Scientist: The target is a bacterial DUF2470 domain-containing protein: MAAYERLTAMNGEEAVRLAASYLKERIPLEVVAEDDHSVTLSGGDGTVTISAHSHGMETAVSVTTDQLRTSRIDIEAQHYLNQLPYQPGDKQRR

The starting nanobody, numbered sequentially along its chain, is: EVQLVESGGGVVQPGGSLRLSCAASGSTEDIFTMAWYRQAPGKQRELVALIMEEDITFSADSVKGRFTISRVNAKDTVYLQMNSLRPEDTALYYCYMLPEEEQQLEHYWGQGTLVTVSS

Here is the predicted structure of the unmutated complex.
């Protein structure tokens, strides 16, 4: 099981919905479970769950997969997370 | 160095429209994400809309259906079309850019353009 997480200024429900839209555009996946804070997508390339936890203006978006970090799903999920905007005042990665 | 220059802010009546623009200049590296944030007096800066690769877009629930973000494909310019403006949209609007370049994981801000919605 691989896991990834990113802090973002985006609202958690919106980040989860956008992640699902983004991944479905790039990989043949179908929604197999969802609620306000998470969605699970599954297809021939594997299974991915995107979830978010928000406290006010701070949101952590988490992704877990049943694949290895080199899989197509893992690569695309990380690429999505890397495009999320930072909170004002968030520390930049070095 | 990357510089972001916003324009299009102003004073408008409720129900009116404005179009903000932001031009990125400097580095030729690929642009990952461009976005608009806003900061109203006494509040924290908040995300309003973003556009990422393949023109995939997002708008905050507070502005969904009223604001539309778009990008000029040939240049590093992003627009925010703001329709059906309300007094609560009054804020300093900032352009934001996140470049793809891995060497420095920096994000960039414009100076802001003021939007005032008042009767």
């Amino acid at each position: 099981m691989a896991a990834y997480e990113r802090l973002t200024a985006m609202n958690g429900e919106e980040a989860v919905r956008l992640a699902a839209s983004y991944l479905k555009e790039r990989i043949p996946l179908e929604v197999v479970a969802e609620d306000d804070h998470s969605v699970t997508l599954s297809g021939g390339d594997g299974t991915v769950t995107i979830s978010a936890h928000s406290h006010g203006m701070e949101t952590a978006v988490s992704v877990t997969t049943d694949q290895l970090r080199t899989s197509r799903i893992d690569i695309e999920a990380q690429h999505y997370l890397n495009q999320l905007p930072y909170q004002p005042g968030d520390k930049q990665r070095r | 160095e990357v510089q972001l220059v916003e324009s299009g802010g102003g004073v408008v009546q409720p129900g009116g429209s404005l179009r903000l623009s932001c031009a990125a200049s400097g580095s030729t590296e690929d642009i990952f994400t461009m976005a608009w944030y806003r900061q109203a007096p006494g509040k924290q800066r908040e995300l309003v809309a973003l556009i990422m690769e393949e023109d995939i877009t997002f708008s905050a629930d507070s502005v969904k259906g009223r604001f539309t973000i778009s990008r000029v494909n040939a240049k590093d310019t992003v627009y925010l079309q703001m329709n059906s403006l309300r007094p609560e949209d009054t804020a300093l609007y900032y352009c934001y850019m996140l470049p793809e370049e891995e060497q420095q994981l920096e994000h960039y801000w414009g100076q802001g353009t003021l939007v005032t919605v008042s009767s």

Colleague: The structures and binding effects here are all computed, not measured.

Scientist: What does H107R do in the nanobody's CDR3?

Colleague: It is predicted to be harmless. Arginine rests against the target's Y86 just as histidine does, and its charge finds no partner. The starting sequence remains the working design.

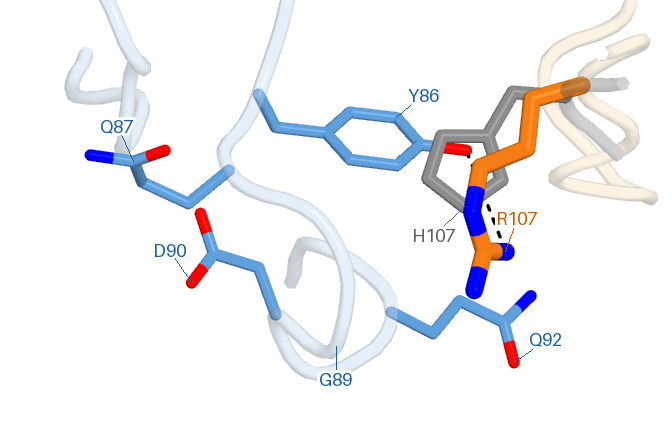
H107R near target Y86 and D90, with the old side chain gray, the new one orange and target residues blue. In every panel, a dashed line is a polar contact in that particular model; the text counts only contacts that most of the models share.

Scientist: And F32N, in CDR1?

Colleague: This is also predicted to be harmless, though it isn't kept. Phenylalanine lies against the target's H79, N82 and Q83, while asparagine reaches only Q83. The ring's extra contacts seem dispensable.

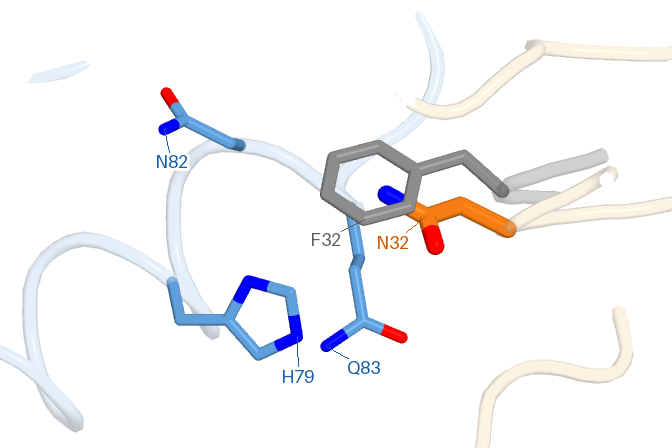
F32N beside target H79, N82 and Q83.

Scientist: How does L50K fare in CDR2?

Colleague: The prediction is that it's very harmful. Leucine sits against the target's M10 and P85, whereas the lysine candidate has no reliable binding pose. Burying a charge against that nonpolar patch is probably costly.

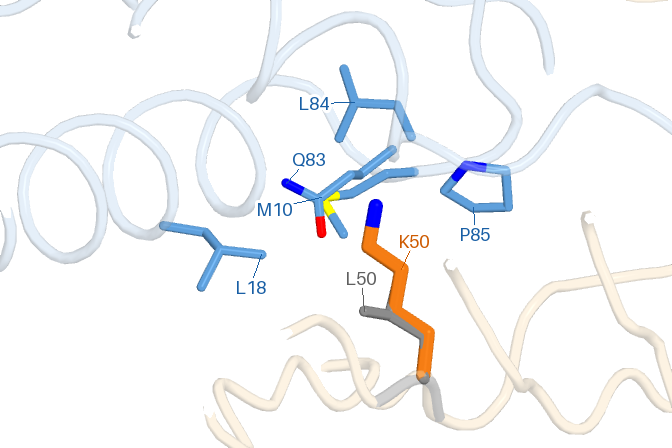
L50K, laid onto the earlier design's pose, near target M10 and P85.

Scientist: What about F58R, further along CDR2?

Colleague: That swap is predicted to be harmful. Phenylalanine covers the target's M10 and E14. Arginine could in principle pair with E14, but no dependable pose emerges, so losing the nonpolar ring may matter more.

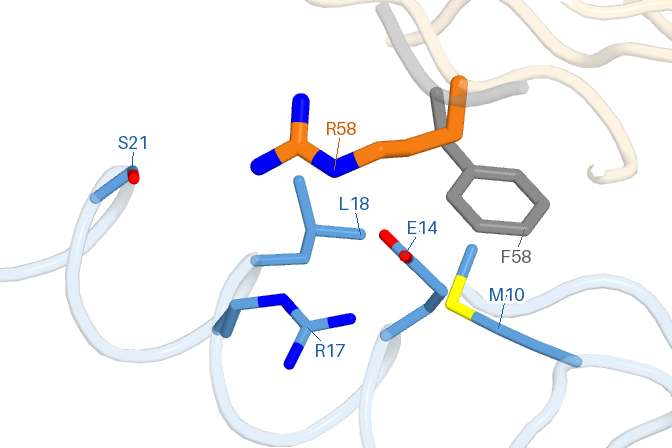
F58R near target M10, E14 and R17.

Scientist: Suppose CDR1 takes F32L+T33S.

Colleague: Together they are predicted to be helpful, and this becomes the working design. L32 keeps contact with the target's N82 and Q83 but leaves H79. S33 retains threonine's hydrogen bond to the Q83 backbone and also nestles against that residue. Elsewhere, the binder's H107 gains a hydrogen bond to the target's D90 backbone, while L50 loses touch with M10. Smaller side chains may seat the loop better, but neither swap can take the credit alone.

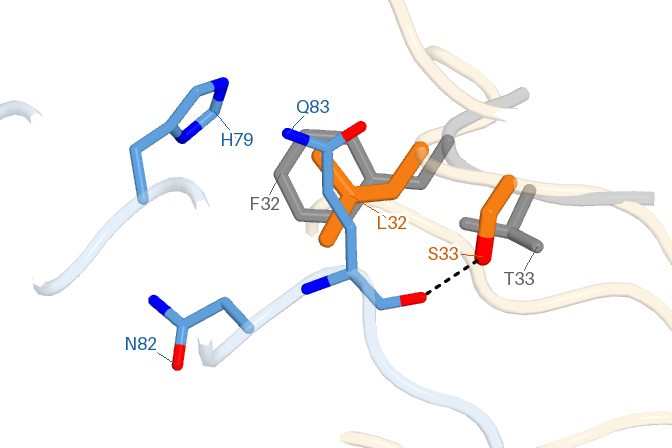
F32L+T33S beside target H79, N82 and Q83.

Scientist: What comes of E102D+H107Q in CDR3?

Colleague: The pair is predicted to be harmless and isn't adopted. Neither acid at 102 touches the target consistently. Q107 preserves histidine's contact with target Y86 and its hydrogen bond to the D90 backbone, and leans on Q92 instead of D90.

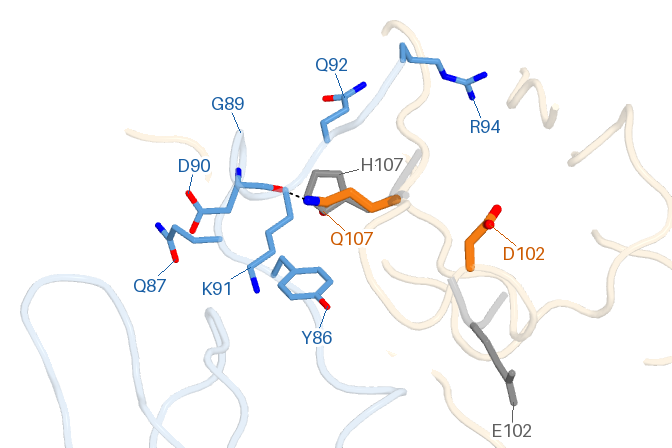
E102D+H107Q with target Y86, D90 and Q92.

Scientist: And shrinking position 32 with L32S?

Colleague: It's predicted to be harmless, so leucine stays. Where leucine meets the target's N82 and Q83, serine only grazes Q83. The binder's H107 loses its bond to D90, while E54 and I56 gain contacts with target R26 and S21. Position 32 seems to carry little of the interface.

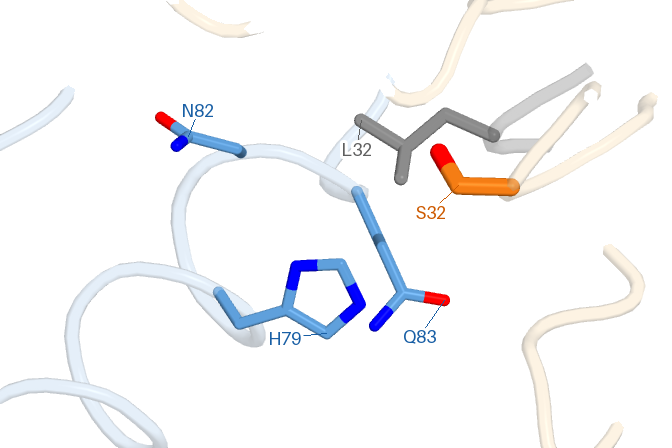
L32S beside target N82 and Q83.

Scientist: What happens when Y96F removes a hydroxyl at the base of CDR3?

Colleague: The swap is predicted to be harmless, but isn't carried forward. Tyrosine touches the target's P85 and hydrogen-bonds to the Y86 backbone, while phenylalanine merely brushes Y86. The binder also loses Y37's contact with P85 and H107's bond to D90. The contacts don't explain why this costs so little.

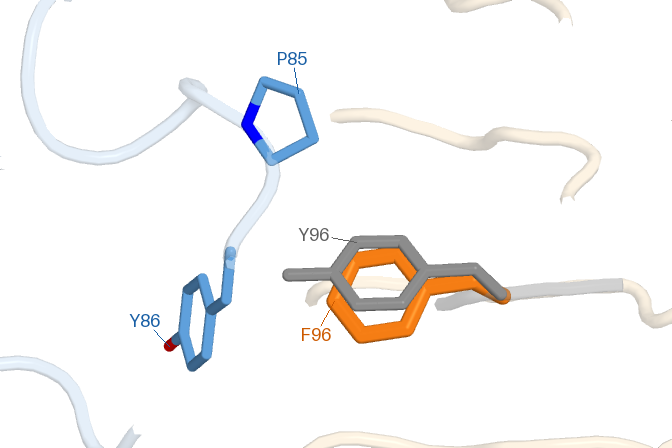
Y96F beside target P85 and Y86.

Scientist: How about S33F in CDR1?

Colleague: That one is predicted to be severely harmful. Serine fits against the target's Q83 and bonds to its backbone, but with phenylalanine no convincing pose is found. The ring has no hydroxyl and is probably too bulky for a spot that accepts serine or threonine.

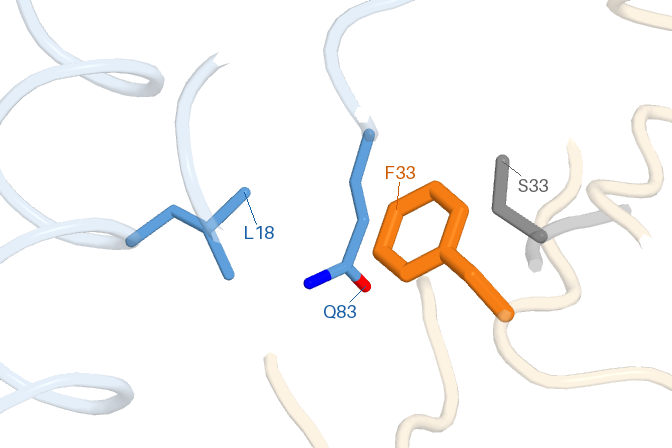
S33F near target L18 and Q83.

Scientist: What does a larger ring do, with F58W?

Colleague: It is predicted to be helpful and joins the working design. Tryptophan keeps phenylalanine's contacts with the target's M10 and E14, extends to L18 and hydrogen-bonds to E14. The binder's I56 also reaches target E25. Broader coverage of the helix is a likely reason, since the hydrogen bond doesn't persist in other models containing W58.

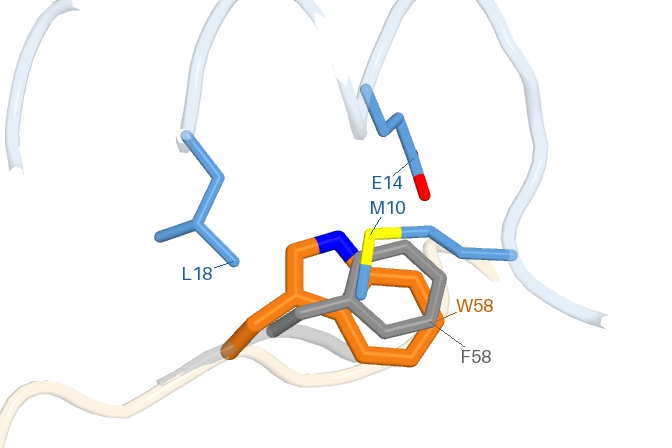
F58W against target M10, E14 and L18.

Scientist: And H107Q by itself?

Colleague: The predicted effect is harmless, and histidine stays. Both side chains lie on the target's Y86. Glutamine adds a contact with K91, and the binder's K64 forms a salt bridge with target E14, but neither brings a clear benefit.

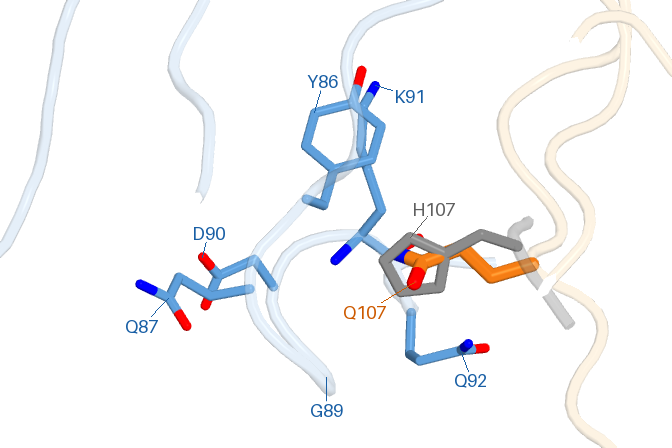
H107Q near target Y86 and K91.

Scientist: Does Q104E in CDR3 change anything?

Colleague: It too is predicted to be harmless and is left out. Glutamine only skims the target's N82, Y86 and R94, and glutamate only skims Q92, forming no salt bridge with the nearby arginines. The binder's W58 slips off target L18 without evident cost.

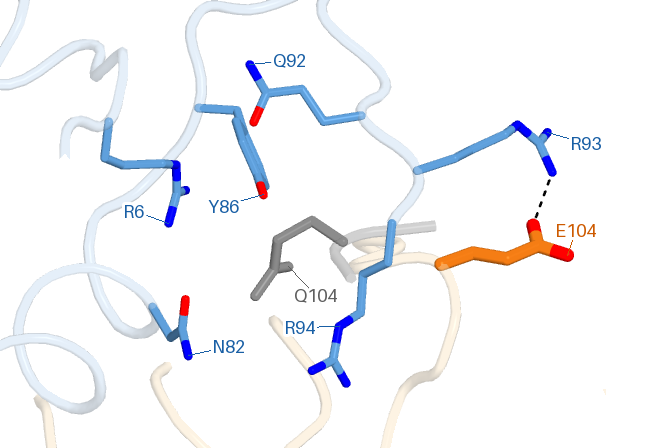
Q104E near target N82, Y86, Q92 and R94.

Scientist: What about I56F in CDR2?

Colleague: This candidate is predicted to be helpful, making it the working design. Isoleucine touches the target's Y22 and E25, and phenylalanine adds L18 and S21, plausibly because a flat ring covers more of the helix face. In the framework, Q44 now meets target M57, and D61 settles against E14 with a backbone hydrogen bond.

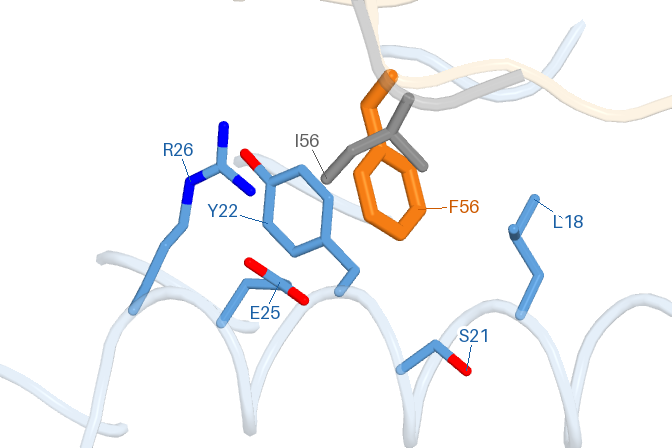
I56F against target L18, S21, Y22 and E25.

Scientist: And L50T in the same loop?

Colleague: Threonine there is predicted to be harmful. It still touches the target's P85, as leucine does, but the binder's Y37, M52 and D61 lose contacts with P85, Y22 and E14, respectively. A shorter, more polar side chain may support the surrounding interface less well.

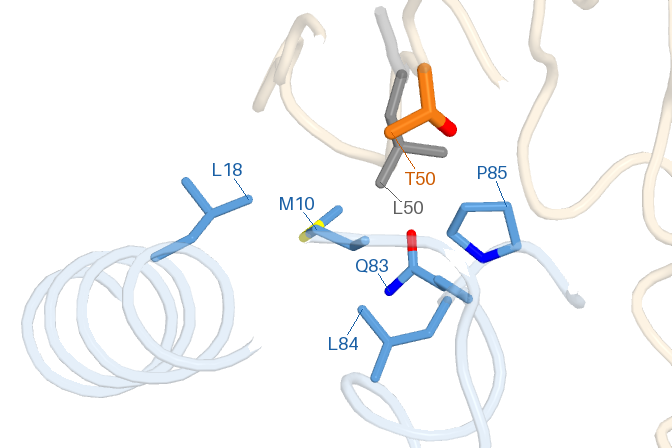
L50T near target M10 and P85.

Scientist: How does a different aromatic fare, with W58Y?

Colleague: It is predicted to be very harmful. Tyrosine keeps the target's M10 and E14 but trades L18 for N11, bonding to its backbone. The binder's D61 loses its hold on E14 and its salt bridge with R17, though E53 and K64 gain salt bridges with target R26 and E14. Phenylalanine also misses L18, so that loss may not be the whole story. The hydroxyl could be drawing the ring into a poorer position.

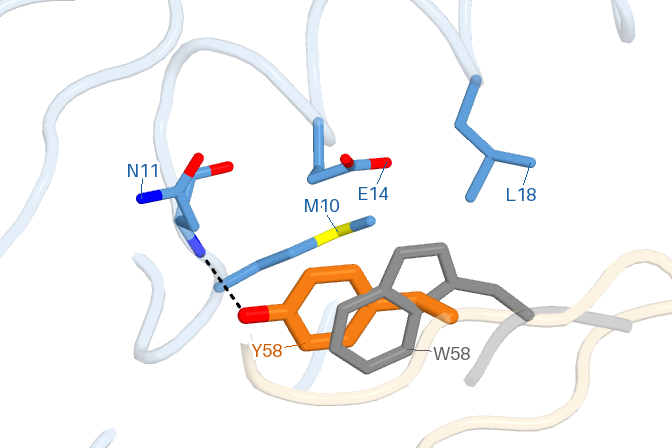
W58Y near target M10, N11, E14 and L18.

Scientist: What is the effect of F56A+Y96V?

Colleague: The combination is predicted to be strongly harmful. A56 gives up the target's L18, S21, Y22 and E25 and hardly reaches R26. V96 loses both P85 and the bond to the Y86 backbone. The binder's L98 shifts from Y86 to P85, and L105 gains a backbone bond to Y86. Stripping two rings probably leaves gaps, but the blame can't be divided between them.

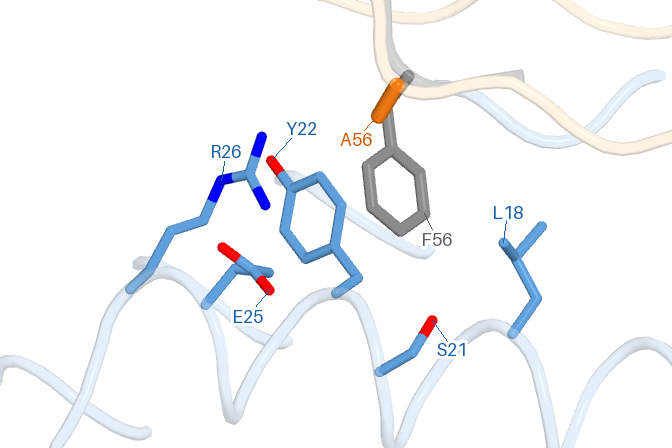
The F56A swap near target L18, S21, Y22, E25 and R26.

Scientist: And W58K?

Colleague: That is predicted to be highly harmful. Lysine keeps the target's L18 but abandons M10 and E14, and its positive charge lands near R17. The binder also loses S33's packing against Q83, Y37's bond to Y86 and Q44's contact with M57. Charge repulsion and the missing ring could both contribute.

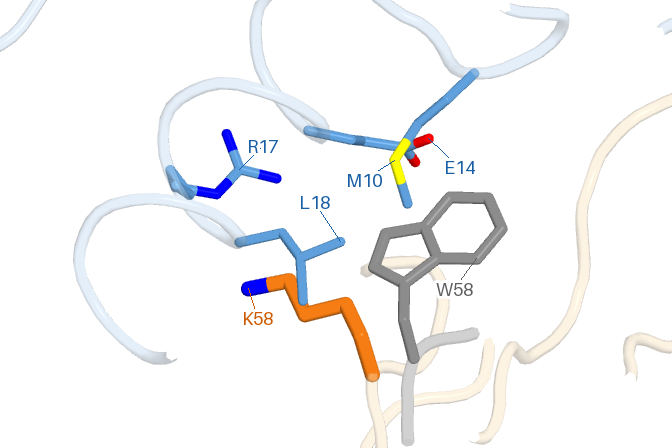
W58K near target M10, E14, R17 and L18.

Scientist: Which design comes out best overall?

Colleague: The one carrying F32L+T33S+I56F+F58W, which has a confidently modelled interface and is predicted to bind far better than the start: EVQLVESGGGVVQPGGSLRLSCAASGSTEDILSMAWYRQAPGKQRELVALIMEEDFTWSADSVKGRFTISRVNAKDTVYLQMNSLRPEDTALYYCYMLPEEEQQLEHYWGQGTLVTVSS

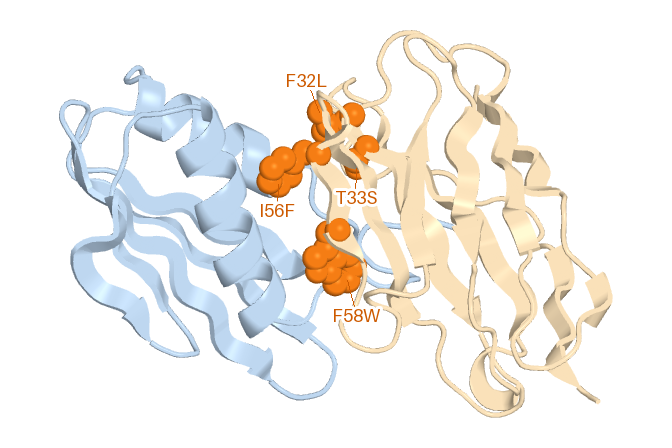
The final complex, with the target pale blue, the binder pale orange and side chains that differ from the start as orange spheres.

Scientist: So what does this target want from a binder?

Colleague: The predictions favor broad aromatic side chains in CDR2: phenylalanine at 56 across the target's L18, S21, Y22 and E25, and tryptophan at 58 over M10, E14 and L18. They favor nonpolar leucine at 50 against target P85, and a small hydroxyl-bearing residue at 33 bonding to the Q83 backbone.

The binder's Y37, L47, Y96 and W109 cover the target's P85 to P88 loop, although the Y96 hydroxyl appears optional. E54 and D61 form modelled salt bridges with target R26 and R17, but neither is tested by a swap. Binder positions 32, 102, 104 and 107 tolerate the alternatives tried.

The changes predicted to weaken binding, and so to avoid, are positive charge at 50 or 58, threonine at 50, tyrosine at 58, a bulky ring at 33, and removing the rings at 56 and 96 together.